Mutations in a minibinder against Buchnera BamE

The target was outer membrane protein assembly factor BamE from Buchnera aphidicola subsp. Acyrthosiphon pisum.

Target sequence: DKNKYNLDVLEATHLNKNILNRNYVGMTRQQIVYIFGIPIISDSFDDIYHYYLSDSKNNNVYPKKMLNLYFKDNKVFKFNMT

Starting binder sequence: SPFNAEEKEEARVLFDFSRDIARGMAKDATESRSLEDLRIAEAYLRLIDRRFKGGPIPELIAEVKGFVKDQTAALRALRKELQ

Folding the sequences together gives this model.
């Protein structure tokens, strides 16, 4: 399964203001994969990449935040956090 | 296998983006004097090292190695100060 082969990269990505405050619009899928690794859910027709970001200051049990990147013409045209 | 101009530009842009993030994390750790922030900065620096060491452009590889070396030394100095 492709999702397991980049576990180390996924766990090294932490919820951090420097990542949250960056503008991802215009980045290609390849650039996003290079920054965050292979997304948890992805197929060739899924124009949305999802990443769970670890909270390294976890003094609570809240669910991890999820970064959602929306692609058109192989470029992010919008993104949000849920 | 020489790399074309688009490939070189894309690698440069990606490194510049990642470097800016790493610098921000290091700045945060320095200002907060937090071991947790330091751990985050160190982890991201390891990610940069892994992602760019095998890149297609030799001069970029050298720049990456220099950046990682310098930042690692700075973070280790901060770690000693905080411990």
């Amino acid at each position: 399964d492709k999702n397991k082969y980049n576990l180390d990269v996924l766990e090294a990505t932490h919820l951090n203001k420097n990542i949250l405050n960056r503008n991802y619009v215009g980045m290609t899928r390849q650039q996003i994969v290079y920054i965050f690794g292979i997304p948890i859910i992805s197929d060739s027709f899924d124009d949305i990449y999802h990443y769970y970001l670890s909270d390294s200051k976890n003094n609570n049990v809240y669910p991890k935040k999820m970064l959602n990147l929306y692609f058109k013409d192989n470029k992010v045209f919008k993104f949000n956090m849920t | 296998s020489p790399f074309n101009a688009e490939e070189k530009e894309e690698a440069r842009v990606l490194f510049d983006f990642s470097r800016d993030i790493a610098r921000g994390m290091a700045k945060d750790a320095t200002e907060s004097r937090s071991l947790e922030d330091l751990r985050i900065a160190e982890a991201y620096l390891r990610l940069i090292d892994r992602r760019f060491k095998g890149g297609p452009i030799p001069e970029l590889i050298a720049e990456v190695k220099g950046f990682v070396k310098d930042q690692t030394a700075a973070l280790r100095a901060l770690r000693k100060e905080l411990q």

All structures, gains, losses and neutral effects described here were computed rather than measured.

Round 1 combined I40S and R51W in the binder's second helix. The starting design had no reliable pose, so the contacts of Ile40 and Arg51 were unknown. The predicted effect was negative. The variant could not be placed reliably either, leaving the loss unexplained.

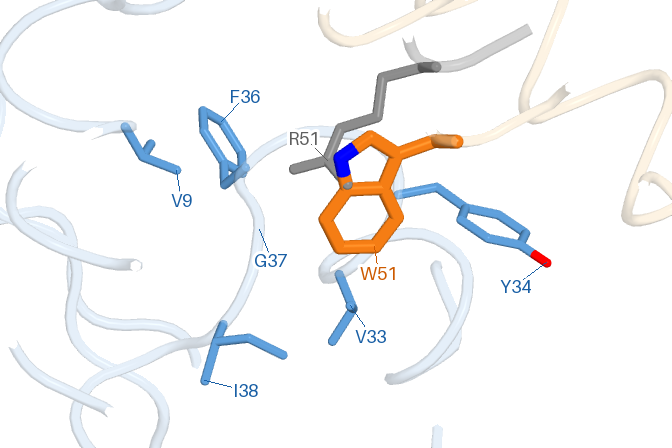
R51W near target Tyr34, Phe36 and Gly37, with the old side chain in gray, the new one in orange and target residues in blue. These views use one predicted model apiece and draw its polar contacts as dashes; some don't hold up in repeat predictions, and the text doesn't count them.

Round 2 tested F17T in the first helix, where Phe17 likewise had no assignable partners. The variant came out slightly behind in the prediction. Its pose remained uncertain and offered no explanation, and the starting design stayed the running best.

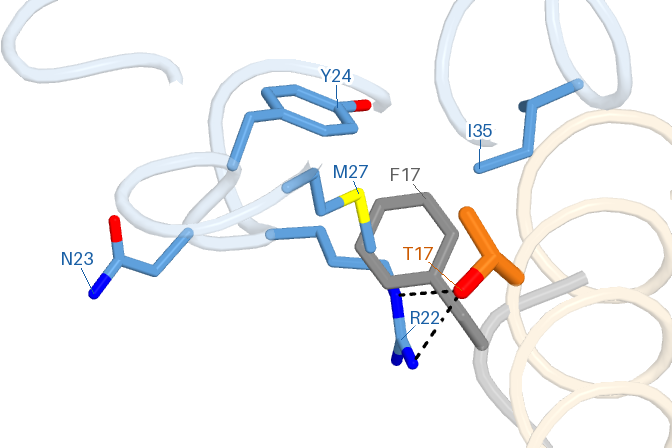
F17T beside target Arg22, Tyr24, Met27 and Ile35.

In round 3, E10D shortened an acidic side chain of the first helix whose contacts were undefined. This gave a predicted gain and was carried forward. The binder now had a well-defined pose, with Asp10 hydrogen bonded to target Gln31. The shorter side chain may have presented its carboxylate to the glutamine amide at less cost in flexibility.

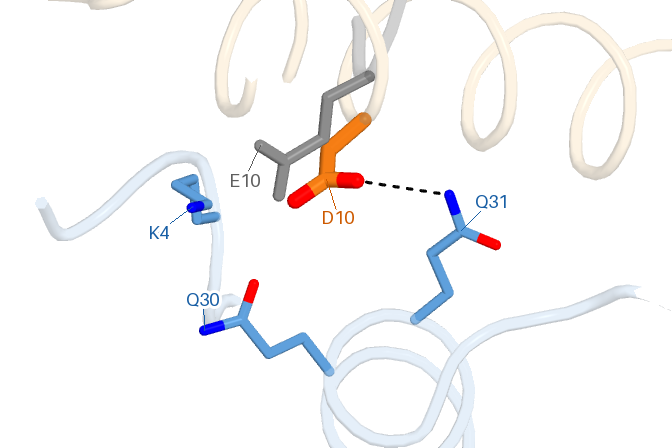
E10D near target Lys4, Gln30 and Gln31, with the old binder overlaid on the new pose.

Round 4 paired F17T with S18M in the first helix. In the running best, Phe17 lay against target Arg22, Tyr24 and Ile35, while Ser18 had no consistent partner. The double mutant was a poorer predicted binder. Its placement became uncertain, perhaps through loss of the aromatic packing, although the mutations were not separated.

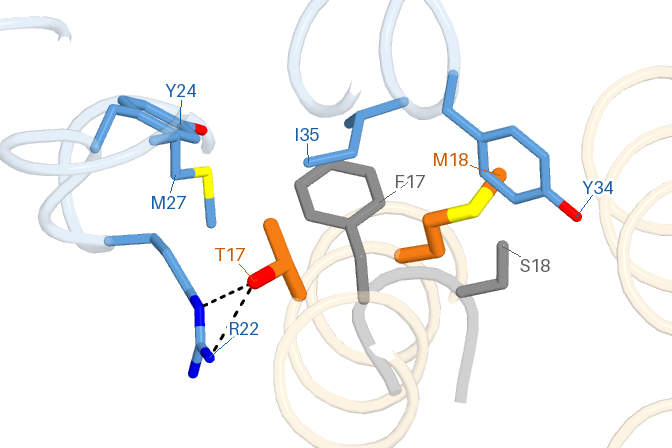
F17T and S18M with target Arg22, Tyr24, Tyr34 and Ile35.

Round 5 combined F17T with the loop mutation G55L, removing the same ring contacts and replacing a glycine that had no lasting contact with the target. A predicted loss followed. Again no dependable pose emerged, which suggested, without proving, that this version of the binder relied on Phe17.

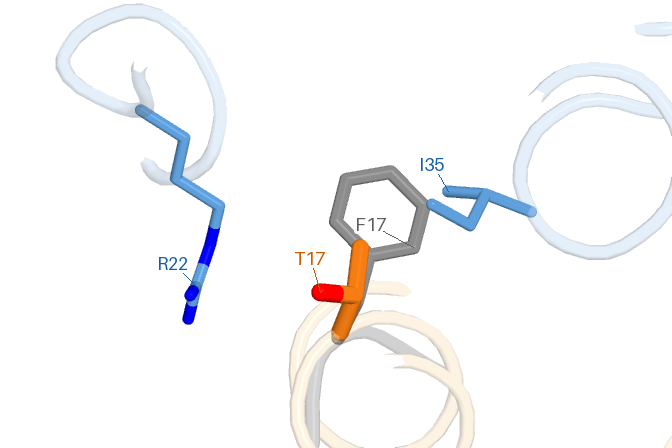
F17T near target Arg22 and Ile35, with the old binder superimposed on the new pose.

In round 6, V13L enlarged a first-helix residue that rested against target Gln31. The predicted effect was strongly negative. With the pose unresolved, Leu13 had no assignable contacts, but the longer side chain may have crowded the approach to Gln31.

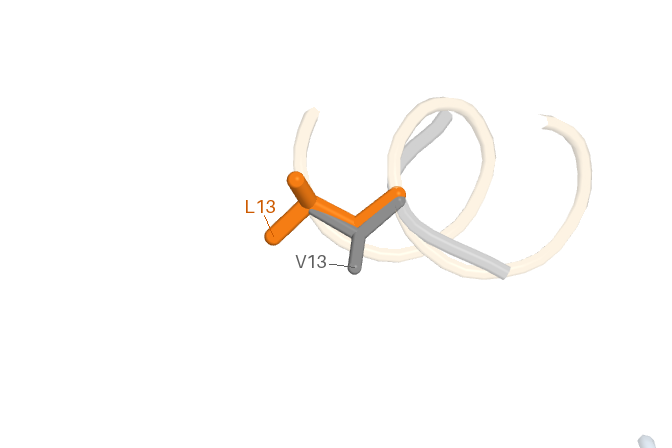
V13L with the old binder overlaid on the new pose and no target residue near enough to draw.

Round 7 introduced L14G, deleting a first-helix side chain that contacted target Tyr34 and Ile35. The variant came out far ahead in the prediction and became the running best. Gly14 only grazed target Gln31, Tyr34 and Ile35, but the binder shifted. Its Asp10 added a hydrogen bond to target Thr28 and packing against Gln30 and Gln31, while its Ile21 left target Asn18. Leucine had probably held the helix away from the surface, and closer seating appeared to outweigh glycine's usual cost to helix stability.

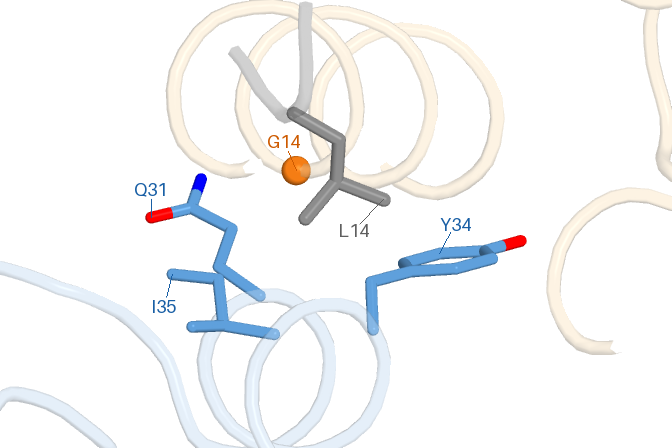
L14G facing target Gln31, Tyr34 and Ile35.

Round 8 tested D10W, replacing the aspartate that hydrogen bonded to target Thr28 and Gln31 and sat against Gln30 and Gln31. The result was a large predicted loss. No reliable pose remained, plausibly because a bulky indole could not reproduce the carboxylate's hydrogen bonds in this polar patch.

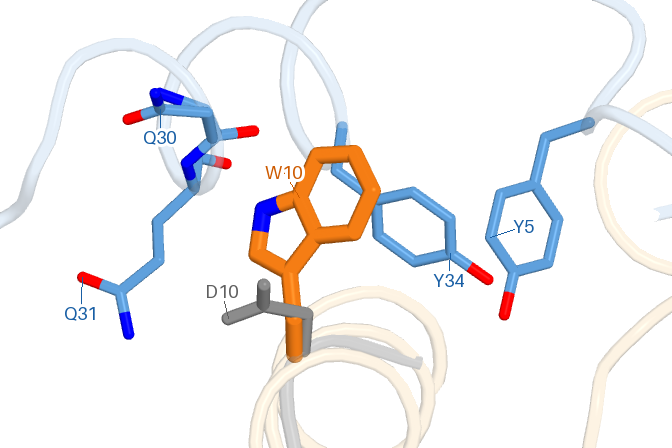
D10W near target Tyr5, Gln30, Gln31 and Tyr34, with the old binder laid over the new pose.

Round 9 joined M25Q in the first helix to F52V in the second. Met25 had touched target Asn16 and Ile19, and Phe52 had touched target Tyr34. The prediction was essentially unchanged, and neither mutation was kept. Gln25 lay against target Asn16 and Asn18, while Val52 had no regular partner. Binder Phe15 and Ser18 picked up target Tyr34, but binder Arg50 lost its salt bridge to target Asp8, so the changes may have offset one another.

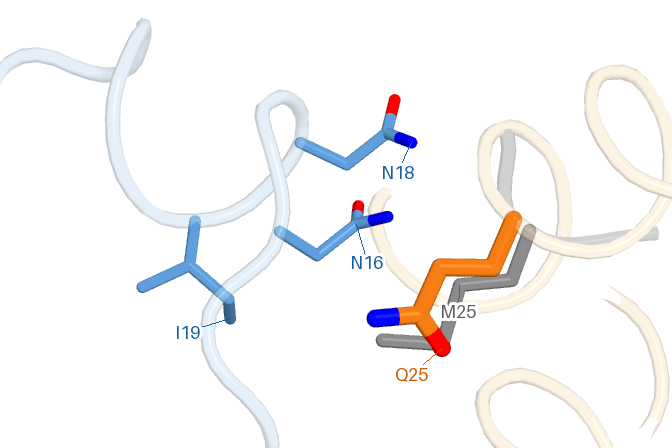
M25Q beside target Asn16, Asn18 and Ile19.

Round 10 combined F17T with F52R. At this stage binder Phe17 contacted target Arg22, Tyr24, Met27 and Ile35, and binder Phe52 contacted target Tyr34. The pair gave a slight predicted gain, and both were carried forward. Thr17 retained target Arg22 and Ile35, whereas Arg52 made no persistent contact. Binder Phe15 now leaned on target Tyr34, and binder Ser18 hydrogen bonded to that residue's backbone. Both contacts had also appeared in round 9, so removing Phe52 may have opened access to the tyrosine, though neither mutation could be credited alone.

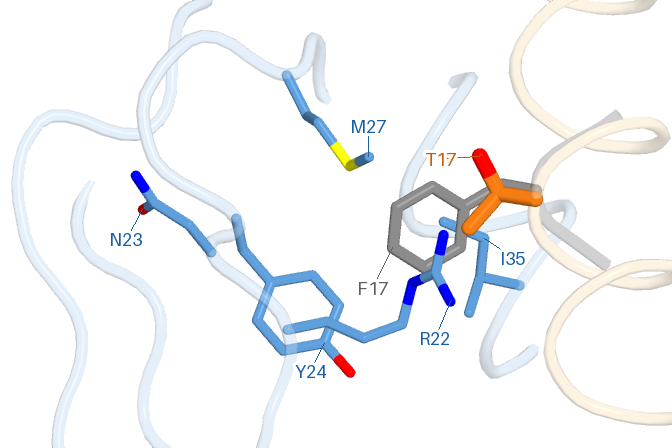
F17T among target Arg22, Asn23, Tyr24, Met27 and Ile35.

In round 11, G55L and P56R altered adjacent loop residues that only brushed target Tyr34. The predicted effect was neutral, and the running best stood. Leu55 settled against the tyrosine and Arg56 found no stable partner. Binder Ala11 lost its packing on that tyrosine and binder Ser18 its hydrogen bond, possibly cancelling any benefit.

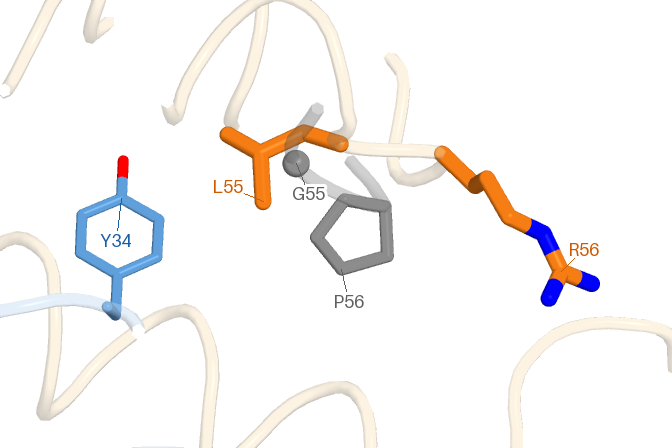
G55L and P56R near target Tyr34.

Round 12 tested M25Q alone, where Met25 now lay across target Asn16, Asn18 and Ile19. The variant was a far poorer predicted binder. Gln25 kept only Asn16, and the pose moved. Binder Asp28 lost its salt bridge to target Lys17, and binder Arg51 lost its hydrogen bonds to the backbone of target Ile35 and Phe36. Methionine's nonpolar contact with Ile19 may have steadied this pose, but the neutral round 9 suggested that its importance depended on the surrounding sequence.

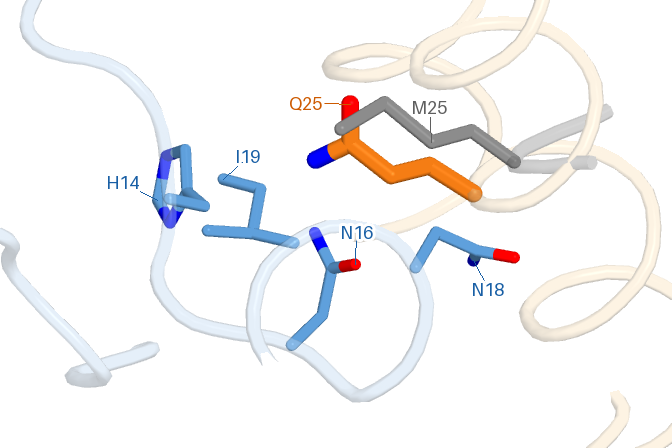
M25Q with target His14, Asn16, Asn18 and Ile19.

Round 13 made S18M, removing the hydroxyl from a residue that hydrogen bonded to the backbone of target Tyr34. The variant came out about level in the prediction and was not adopted. Met18 rested on target Tyr34 and Ile35, so nonpolar packing may have substituted for the hydrogen bond.

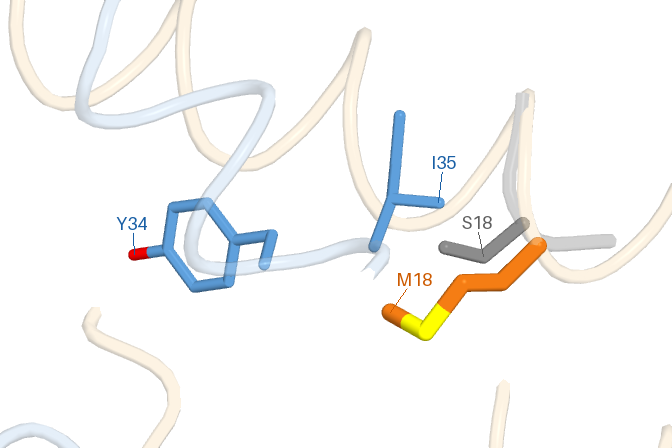
S18M beside target Tyr34 and Ile35.

Round 14 examined G55L by itself, at the loop glycine that skimmed target Tyr34. There was no appreciable predicted change, and glycine was retained. Leu55 again met the tyrosine, while binder Phe15 lost it. As in round 11, the loop seemed to trade contacts with the first helix.

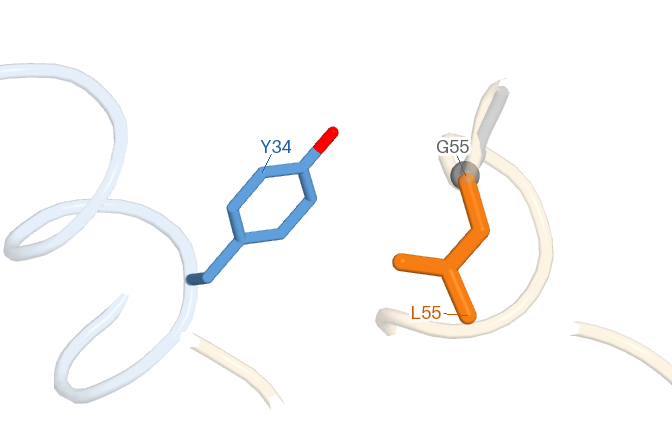
G55L next to target Tyr34.

Round 15 combined V13H with E36K. Val13 had contacted target Gln31, while Glu36, in the second helix, had hydrogen bonded to target Ser56 and lain against Ser56 and Lys57. The variant fell far behind in the prediction. His13 still touched Gln31 and Lys36 bonded to the Ser56 backbone, but the binder moved, and its Asp10 lost the hydrogen bonds to target Thr28 and Gln31. Extra bulk at position 13, consistent with round 6, or a positive charge near target Lys57 could have been responsible.

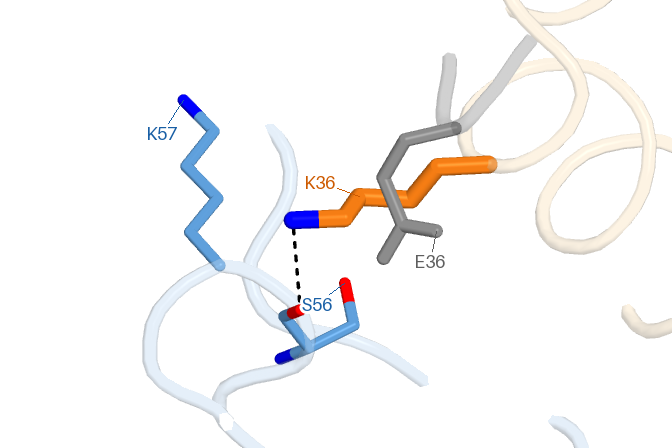
E36K beside target Ser56 and Lys57.

In round 16, L45G removed a second-helix side chain with no sustained target contact. The predicted effect was negligible, and the mutation was not kept. Gly45 also lacked a partner, which probably explained the tolerance, although some contacts elsewhere were exchanged.

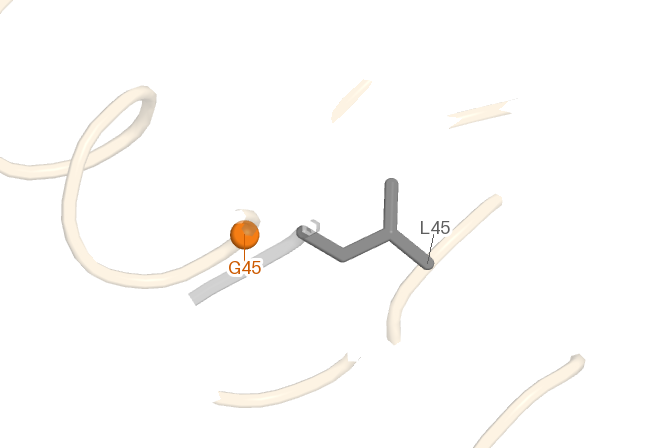
L45G with no target residue close enough to be shown.

The overall best was the round 10 design, which carried E10D, L14G, F17T and F52R. It was a far better predicted binder than the start and had a confidently modelled interface.

Final binder sequence: SPFNAEEKEDARVGFDTSRDIARGMAKDATESRSLEDLRIAEAYLRLIDRRRKGGPIPELIAEVKGFVKDQTAALRALRKELQ

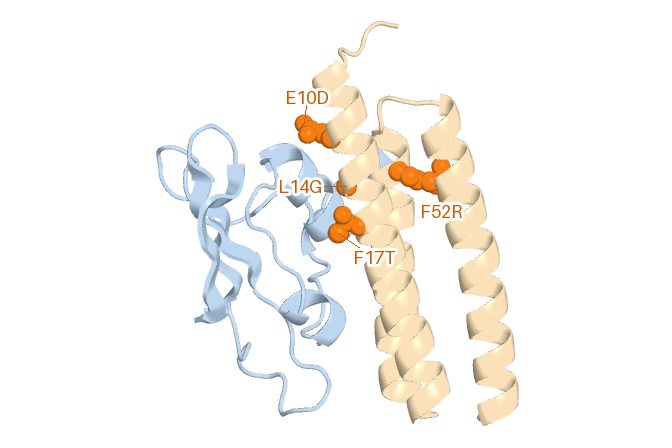
The whole final complex, with the target in pale blue, the binder in pale orange and side chains that differ from the start as orange spheres.

Overall, the predictions favored small residues where the binder's first helix met target Gln31, Tyr34 and Ile35. These were aspartate at position 10 for hydrogen bonds to target Thr28 and Gln31, valine at 13 and glycine at 14. Farther along, they favored methionine at 25 against target Asn16, Asn18 and Ile19 in the final background, with binder Ile21 packing nearby and binder Asp20 and Asp28 pairing with target Arg22 and Lys17, respectively. In the modelled second helix, Glu36 engaged target Ser56 and Lys57, Arg46 and Arg50 paired with target Glu11, and Tyr44 and Arg51 bonded to the target backbone around Ile35, although none of these was tested singly.

The predictions disfavored larger side chains at binder positions 10, 13 and 14, glutamine at 25 in the final background, and the pairs I40S with R51W and V13H with E36K. Threonine at 17 came out ahead only alongside Gly14 and Arg52. Added packing on target Tyr34 from binder positions 18 or 55 brought no predicted gain.